How does a protein grip a surface where greasy side chains lie right beside charged ones? Covering the first is favorable, while stripping water from the second has a cost. That is the problem posed by our target, a DUF7336 domain-containing protein from Lysobacter, at a site built mostly from strands and loops.

Target sequence: MSKVFILHHLHVVPGGDEDVKLLGVYNSDSRAREAVARFNKQLGFRDLPGIVAPGSETVEGFHITEYELDEDVQGWADGYVSG

The binder is a nanobody, with three recognition loops called CDR1, CDR2 and CDR3.

Starting sequence: QVQLVESGGGLVQAGGSLRLSCAASGRTSRPINMAWFRQAPGKEREFVAAVDRFGPIRYADSVKGRFTISRDNAKNTVFLQMNSLKPEDTAVYYCAAAYYSPTDYRPEDFDYWGQGTQVTVSS

Predicted complex (target, then binder):
Amino acid sequence: MSKVFILHHLHVVPGGDEDVKLLGVYNSDSRAREAVARFNKQLGFRDLPGIVAPGSETVEGFHITEYELDEDVQGWADGYVSG
Amino acid sequence: QVQLVESGGGLVQAGGSLRLSCAASGRTSRPINMAWFRQAPGKEREFVAAVDRFGPIRYADSVKGRFTISRDNAKNTVFLQMNSLKPEDTAVYYCAAAYYSPTDYRPEDFDYWGQGTQVTVSS
Repeated sequence: MSKVFILHHLHVVPGGDEDVKLLGVYNSDSRAREAVARFNKQLGFRDLPGIVAPGSETVEGFHITEYELDEDVQGWADGYVSG
Repeated sequence: QVQLVESGGGLVQAGGSLRLSCAASGRTSRPINMAWFRQAPGKEREFVAAVDRFGPIRYADSVKGRFTISRDNAKNTVFLQMNSLKPEDTAVYYCAAAYYSPTDYRPEDFDYWGQGTQVTVSS
């Protein structure tokens, strides 16, 4: 099974709300990191240019996560949305 | 400076159920990942389940189909519903949190830990 790497950017705005952007889906960790290098020069991203990793003092910045291609995400019992 | 407080542990007979809760406090930012680990006497702390803001929910193979992790988005609280409990599930269960998305679910990949709650499953 092929793995995919999803790139998000998280910015915590005044008041504590989170501004989260999905930036892309890549077929390797290295391609996701190349994308970070492109985004972290742009306005709105360059002030928070790091990939968040162990030892980071903040959640703000780039997040790379790994999924299996063509695999259902586990943990859902049904399709209900409840409040 | 995050504090994690577990609750819901106890003694239960095999085949029974328990629901663990873990509340995170002390920071305005929510953890990216919250997880449950467990440690039986004489064994190393092992991964049980995790929920991630951006990544998939993860379970250890030994608990898939029996345990369900969930997260209350309104509060920084994670739950572990444990069904069909076996004596082998007896352990201290620890809540853990990270402010990033772990790739490997080893204890050293988590920055914050609760004090643990005992789960004892009798035969």

Both chains are numbered sequentially, with no antibody numbering scheme. Every structure and outcome here comes from computation, with no measurement behind it. Each round mutates the binder and compares the result with the parent sequence, the best design so far.

## Round 1: I32->Y

I32, in CDR1, rests against target V59 and H63. What happens when it becomes a tyrosine?

Prediction: The variant ranks lower and has no reliable pose. The large ring may not fit the space that isoleucine occupies.

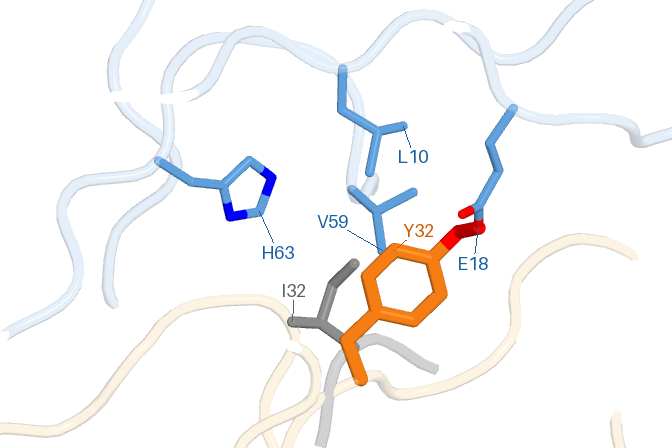
I32->Y near target V59 and H63, with the old side chain gray, the new one orange and target residues blue. Here and below, any dashes link polar atoms that lie close in one sampled model; the discussion ignores those that don't recur across predictions.

## Round 2: S101->N

S101, in CDR3, only grazes target I64 and T65. How does asparagine fare here?

Prediction: It gives a poorer predicted binder, which the model cannot place with confidence. The longer amide perhaps crowds the target strand.

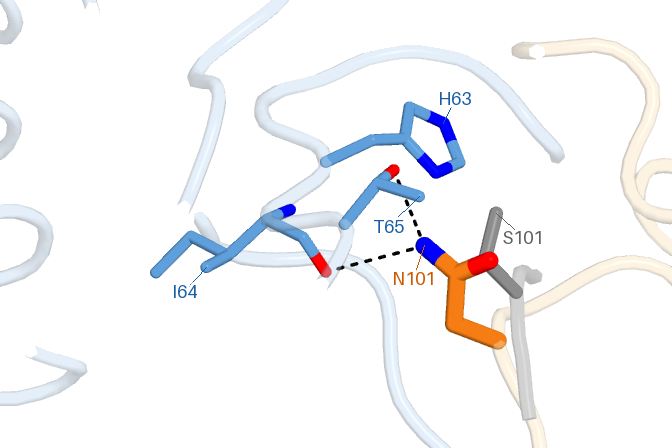
S101->N beside target H63, I64 and T65.

## Round 3: P56->M

P56, in CDR2, lies against target Y67. What does a long, flexible methionine do in its place?

Prediction: The design ranks lower, with no dependable pose. Proline restrains the backbone, so its loss may loosen the loop.

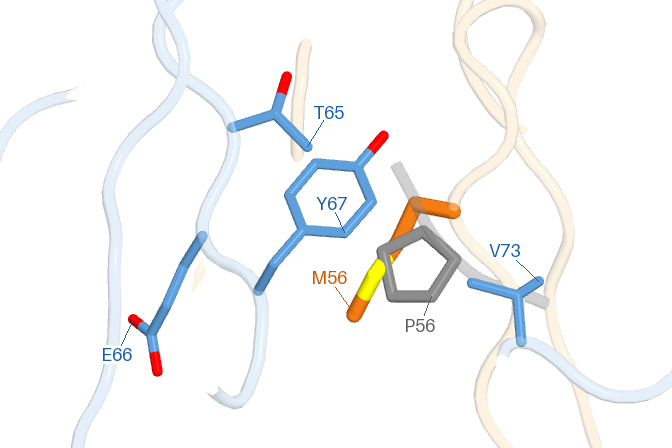
P56->M near target T65, Y67 and V73.

## Round 4: D52->T

D52, in CDR2, makes only glancing contact with target T65. Does it matter if it becomes threonine?

Prediction: This is a poorer predicted binder, and its placement is uncertain. So faint a contact does not explain the loss, though aspartate may help shape the binder's own loop.

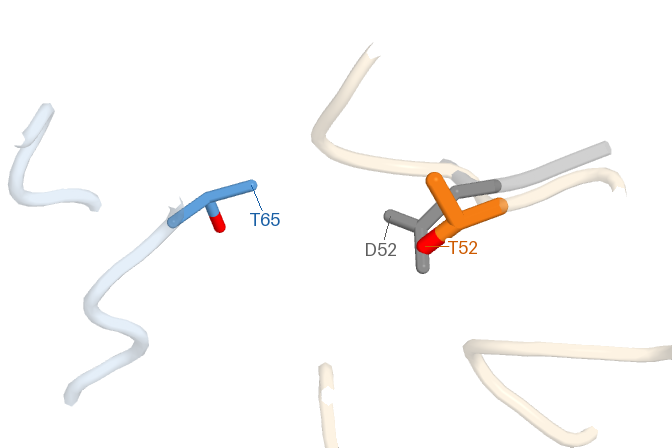
D52->T beside target T65.

## Round 5: I32->L

Leucine has the same atoms as isoleucine but branches farther out. How does it do at I32, against target V59 and H63?

Prediction: The ranking is about the same, so the parent sequence stays. The pose shifts, and L32 has no lasting contact. Binder F54 leaves target L10 and V20, while binder R30 reaches target V12 and the G16 backbone, and binder P56 meets target T65. Gains and losses seem to cancel.

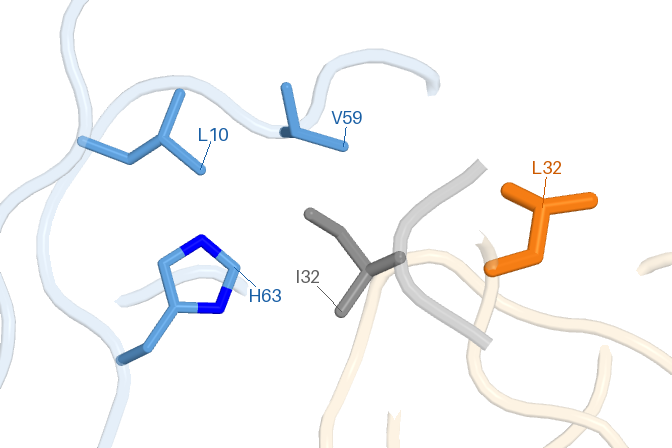
I32->L near target L10, V59 and H63.

## Round 6: S101->T

Threonine adds a methyl group to S101, which brushes target I64 and T65. What difference does that make?

Prediction: Hardly any, and the mutation is not kept. T101 sits against target T65. Since asparagine ranks lower, this position appears to suit a short side chain with a hydroxyl.

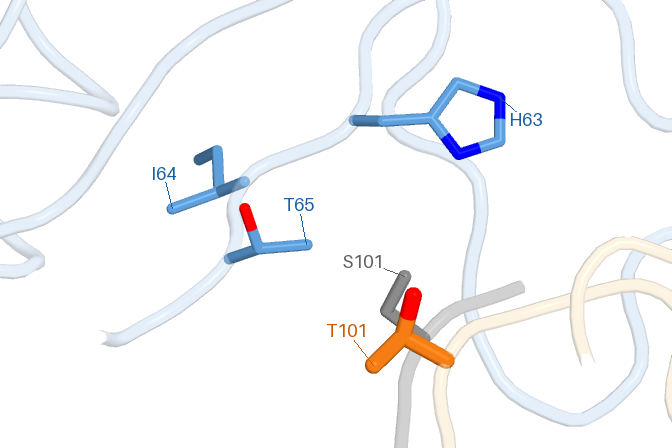
S101->T beside target H63, I64 and T65.

## Round 7: G55->D

Binder G55, in CDR2, hydrogen-bonds to target Y67 through its backbone. What follows from giving it an acidic side chain?

Prediction: The variant ranks lower and finds no convincing pose. The turn may need a backbone shape that glycine adopts easily, or the acid may be unwelcome near target E66.

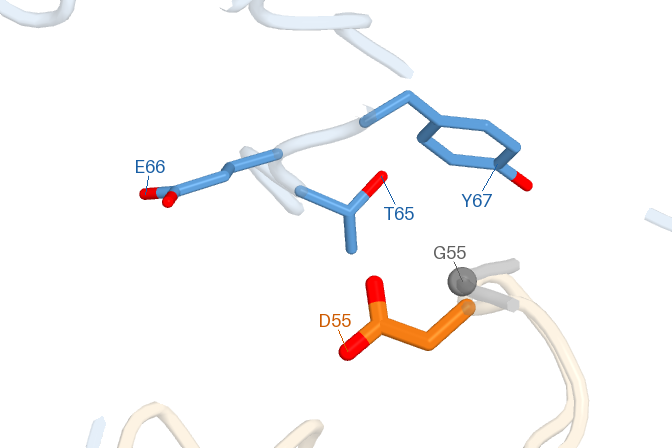
G55->D near target T65, E66 and Y67.

## Round 8: F54->T

F54, in CDR2, contacts target H8, L10, V20, H63 and T65, and its backbone hydrogen-bonds to target Y67. How does the smaller, more polar threonine compare?

Prediction: It makes a far poorer predicted binder, with no reliable pose. Threonine cannot cover the same surface, which suggests that the ring anchors the interface.

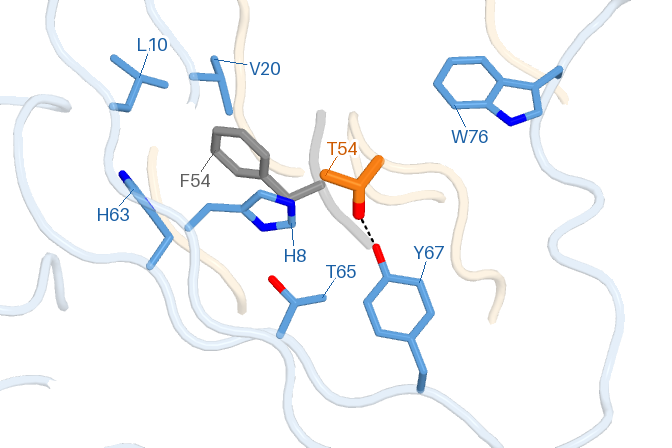
F54->T among target H8, L10, V20, H63, T65 and Y67.

## Round 9: N33->T + R53->I + T103->R

R53, in CDR2, forms a salt bridge with target E18, whereas N33 in CDR1 and T103 in CDR3 have no lasting contacts. What is the net effect of changing all three?

Prediction: The design ranks about level, and none of the mutations carries forward. T33 and I53 make no stable contact, while binder P56 gains target V73. R103 pairs with target D29 but also comes close to the positive target R33. The new salt bridge may be offset by that repulsion or by the lost one.

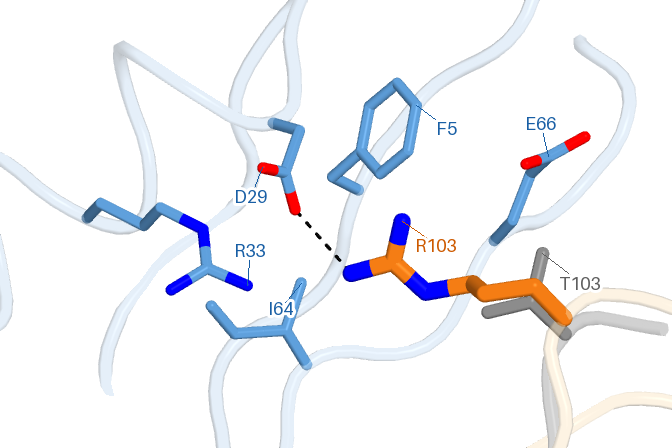
T103->R near target F5, D29, R33, I64 and E66.

## Round 10: R53->I

What does this mutation do alone, replacing the arginine that pairs with target E18?

Prediction: The ranking is essentially unchanged, and the parent sequence stands. I53 holds no contact, though binder R58 gains a hydrogen bond to the backbone of target E66. The salt bridge seems dispensable, perhaps because water competes well for both charges.

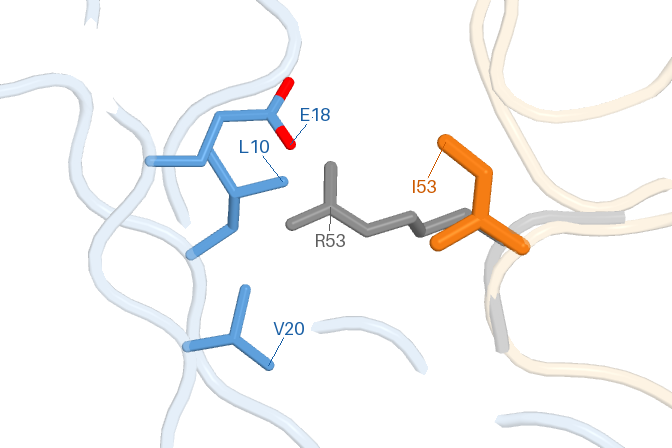
R53->I near target L10, E18 and V20.

## Round 11: Y59->F + Y99->R + Y100->R

In CDR3, Y99 leans on target V59, and Y100 covers target V52, A53 and P54. Binder Y59, in CDR2, has no regular partner. How do two arginines and a phenylalanine fare?

Prediction: The variant ranks far lower and cannot be placed confidently. Charged side chains are plausibly a poor match for this nonpolar stretch of loop, but no single mutation can be blamed.

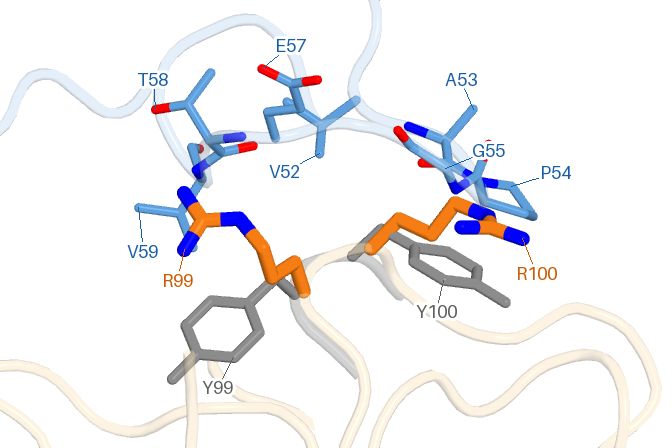
Y99->R + Y100->R by target V52, A53, P54 and V59, with the variant laid onto the parent sequence's pose.

## Round 12: Y99->N

What if Y99, the ring against target V59, gives way to a small, neutral amide?

Prediction: This is a better predicted binder and becomes the parent sequence. N99 hydrogen-bonds to the backbone of target S56 and fits against target T58 and V59. Binder D111 gains a hydrogen bond to the backbone of target G55, and binder P56 touches target V73. The shorter side chain probably lets CDR3 settle against the loop's exposed backbone.

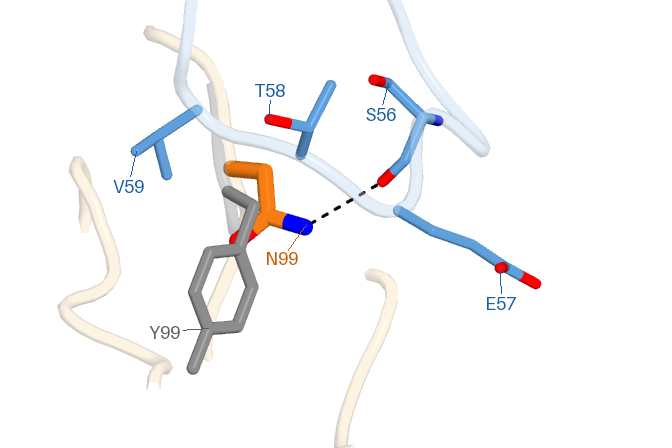
Y99->N beside target S56, E57, T58 and V59.

## Round 13: F54->R + Y59->K + N99->F

F54 sits on the strands around target H8 and H63, binder Y59 skims target Q74 and G75, and N99 holds the target loop at S56, T58 and V59. What comes of two positive charges and a new ring?

Prediction: The design ranks far lower, with no trustworthy pose, and the parent sequence stays. Losing the F54 ring and the N99 amide would fit earlier rounds, though the three effects cannot be separated.

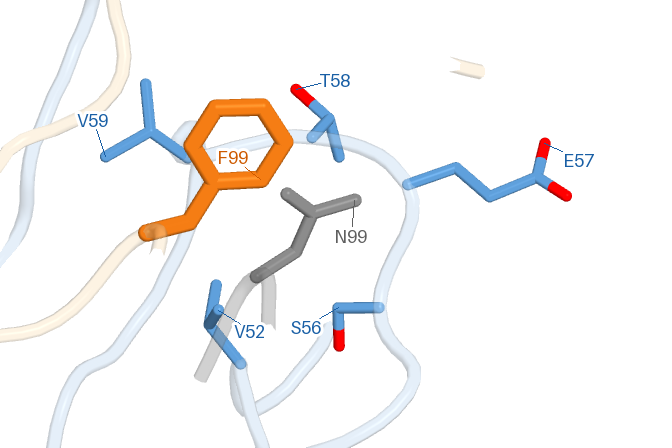
N99->F near target V52, S56, T58 and V59.

## Round 14: R53->F

R53 still forms its salt bridge with target E18. How does an aromatic ring do here?

Prediction: It ranks higher and joins N99 in the parent sequence. F53 lies across target L10, E18 and V20, taking over L10 and V20 from binder F54. Binder P56 and S101 both settle on target T65, S101 with a hydrogen bond, while binder G55 loses its bond to target Y67. A broad ring seems to cover a patch that neither arginine nor the shorter isoleucine holds.

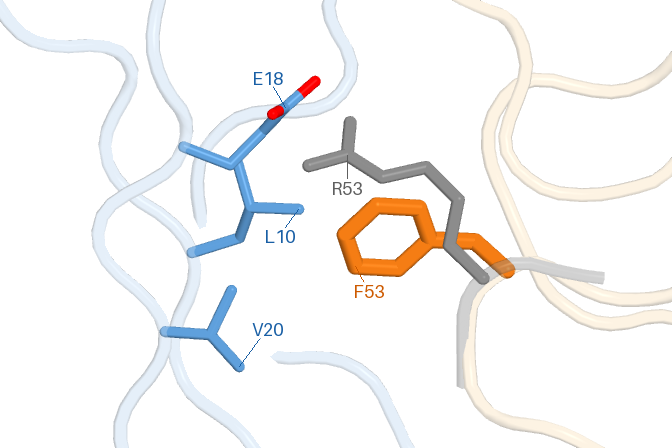
R53->F against target L10, E18 and V20.

## Round 15: P56->V

P56 now rests on both target T65 and Y67. What does valine, nonpolar and similar in size, do in that spot?

Prediction: The result is a far poorer predicted binder, and proline stays. V56 keeps only target Y67, binder F54 loses target T65, and the hydrogen bond from binder S101 to that threonine disappears. With methionine also ranking lower, proline's ring probably matters for holding the loop in shape.

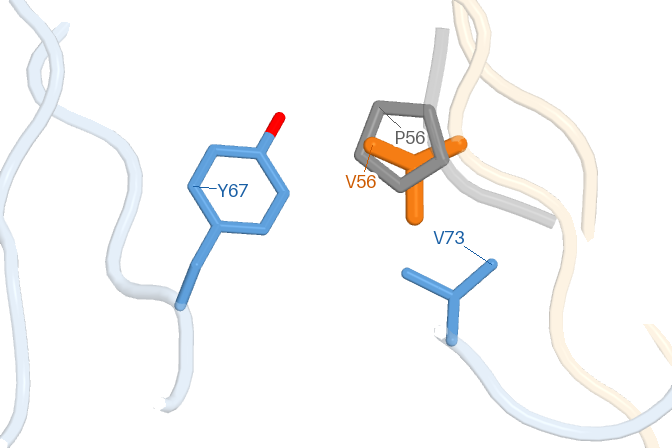
P56->V near target Y67 and V73, with the old binder laid onto the new pose.

## Round 16: S29->L + T103->R + Y105->F

S29, in CDR1, grazes target V12. In CDR3, T103 brushes target E66 and Y105 has no lasting contact. What do these three mutations do together?

Prediction: The variant ranks higher, and all three are kept. L29 and F105 make no stable contact. R103 forms a salt bridge with target D29, hydrogen-bonds to the backbone of target I64 and lies against target F5 and E66. These contacts, fuller than in round 9, make arginine a plausible contributor, but it is never tested alone.

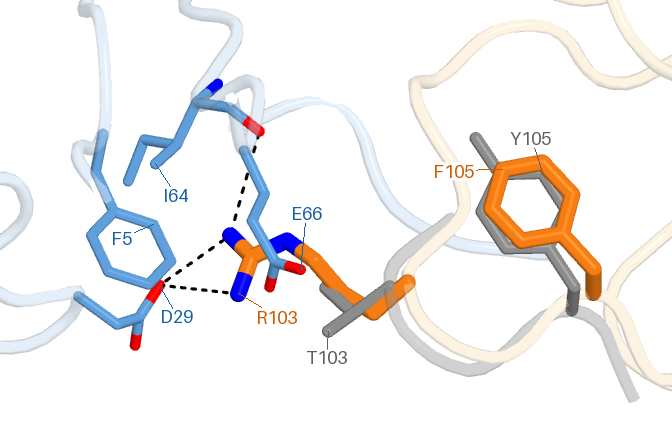
T103->R + Y105->F, shown with target F5, D29, I64 and E66.

## What the target asks of a binder

The best design overall carries S29->L + R53->F + Y99->N + T103->R + Y105->F. It ranks far higher than the start, and its predicted interface is moderately confident.

Final sequence: QVQLVESGGGLVQAGGSLRLSCAASGRTLRPINMAWFRQAPGKEREFVAAVDFFGPIRYADSVKGRFTISRDNAKNTVFLQMNSLKPEDTAVYYCAAANYSPRDFRPEDFDYWGQGTQVTVSS

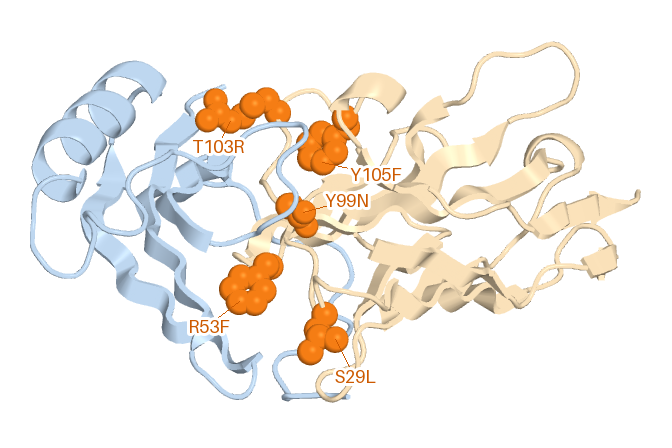
The whole final complex, with the target pale blue, the binder pale orange and side chains that differ from the start as orange spheres.

On the target's strands, the predictions favor two adjacent rings from CDR2: F53 over target L10, E18 and V20, and F54 on target H8, H63 and T65. They also favor keeping the surrounding binder residues D52, G55 and P56, whose proline rests on target T65 and Y67.

In CDR3, they favor a small amide at 99 to meet the backbone of target S56, and serine or threonine at 101 beside target T65. Binder Y100 stays on target V52, A53 and P54, although no round isolates its role. Arginine at 103, reaching target D29, belongs to the best combination but has no separate evidence of benefit. Binder R30 and R58 pair with target E18 and E66, and neither is varied.

The predictions argue against shrinking the ring at 54, replacing the proline at 56, or putting tyrosine at 32 or asparagine at 101. Both combinations that swap contacting aromatic rings for arginine also rank far lower. A salt bridge need not be preserved for its own sake: at 53, the predictions prefer a ring that covers the nonpolar surface beside the charge.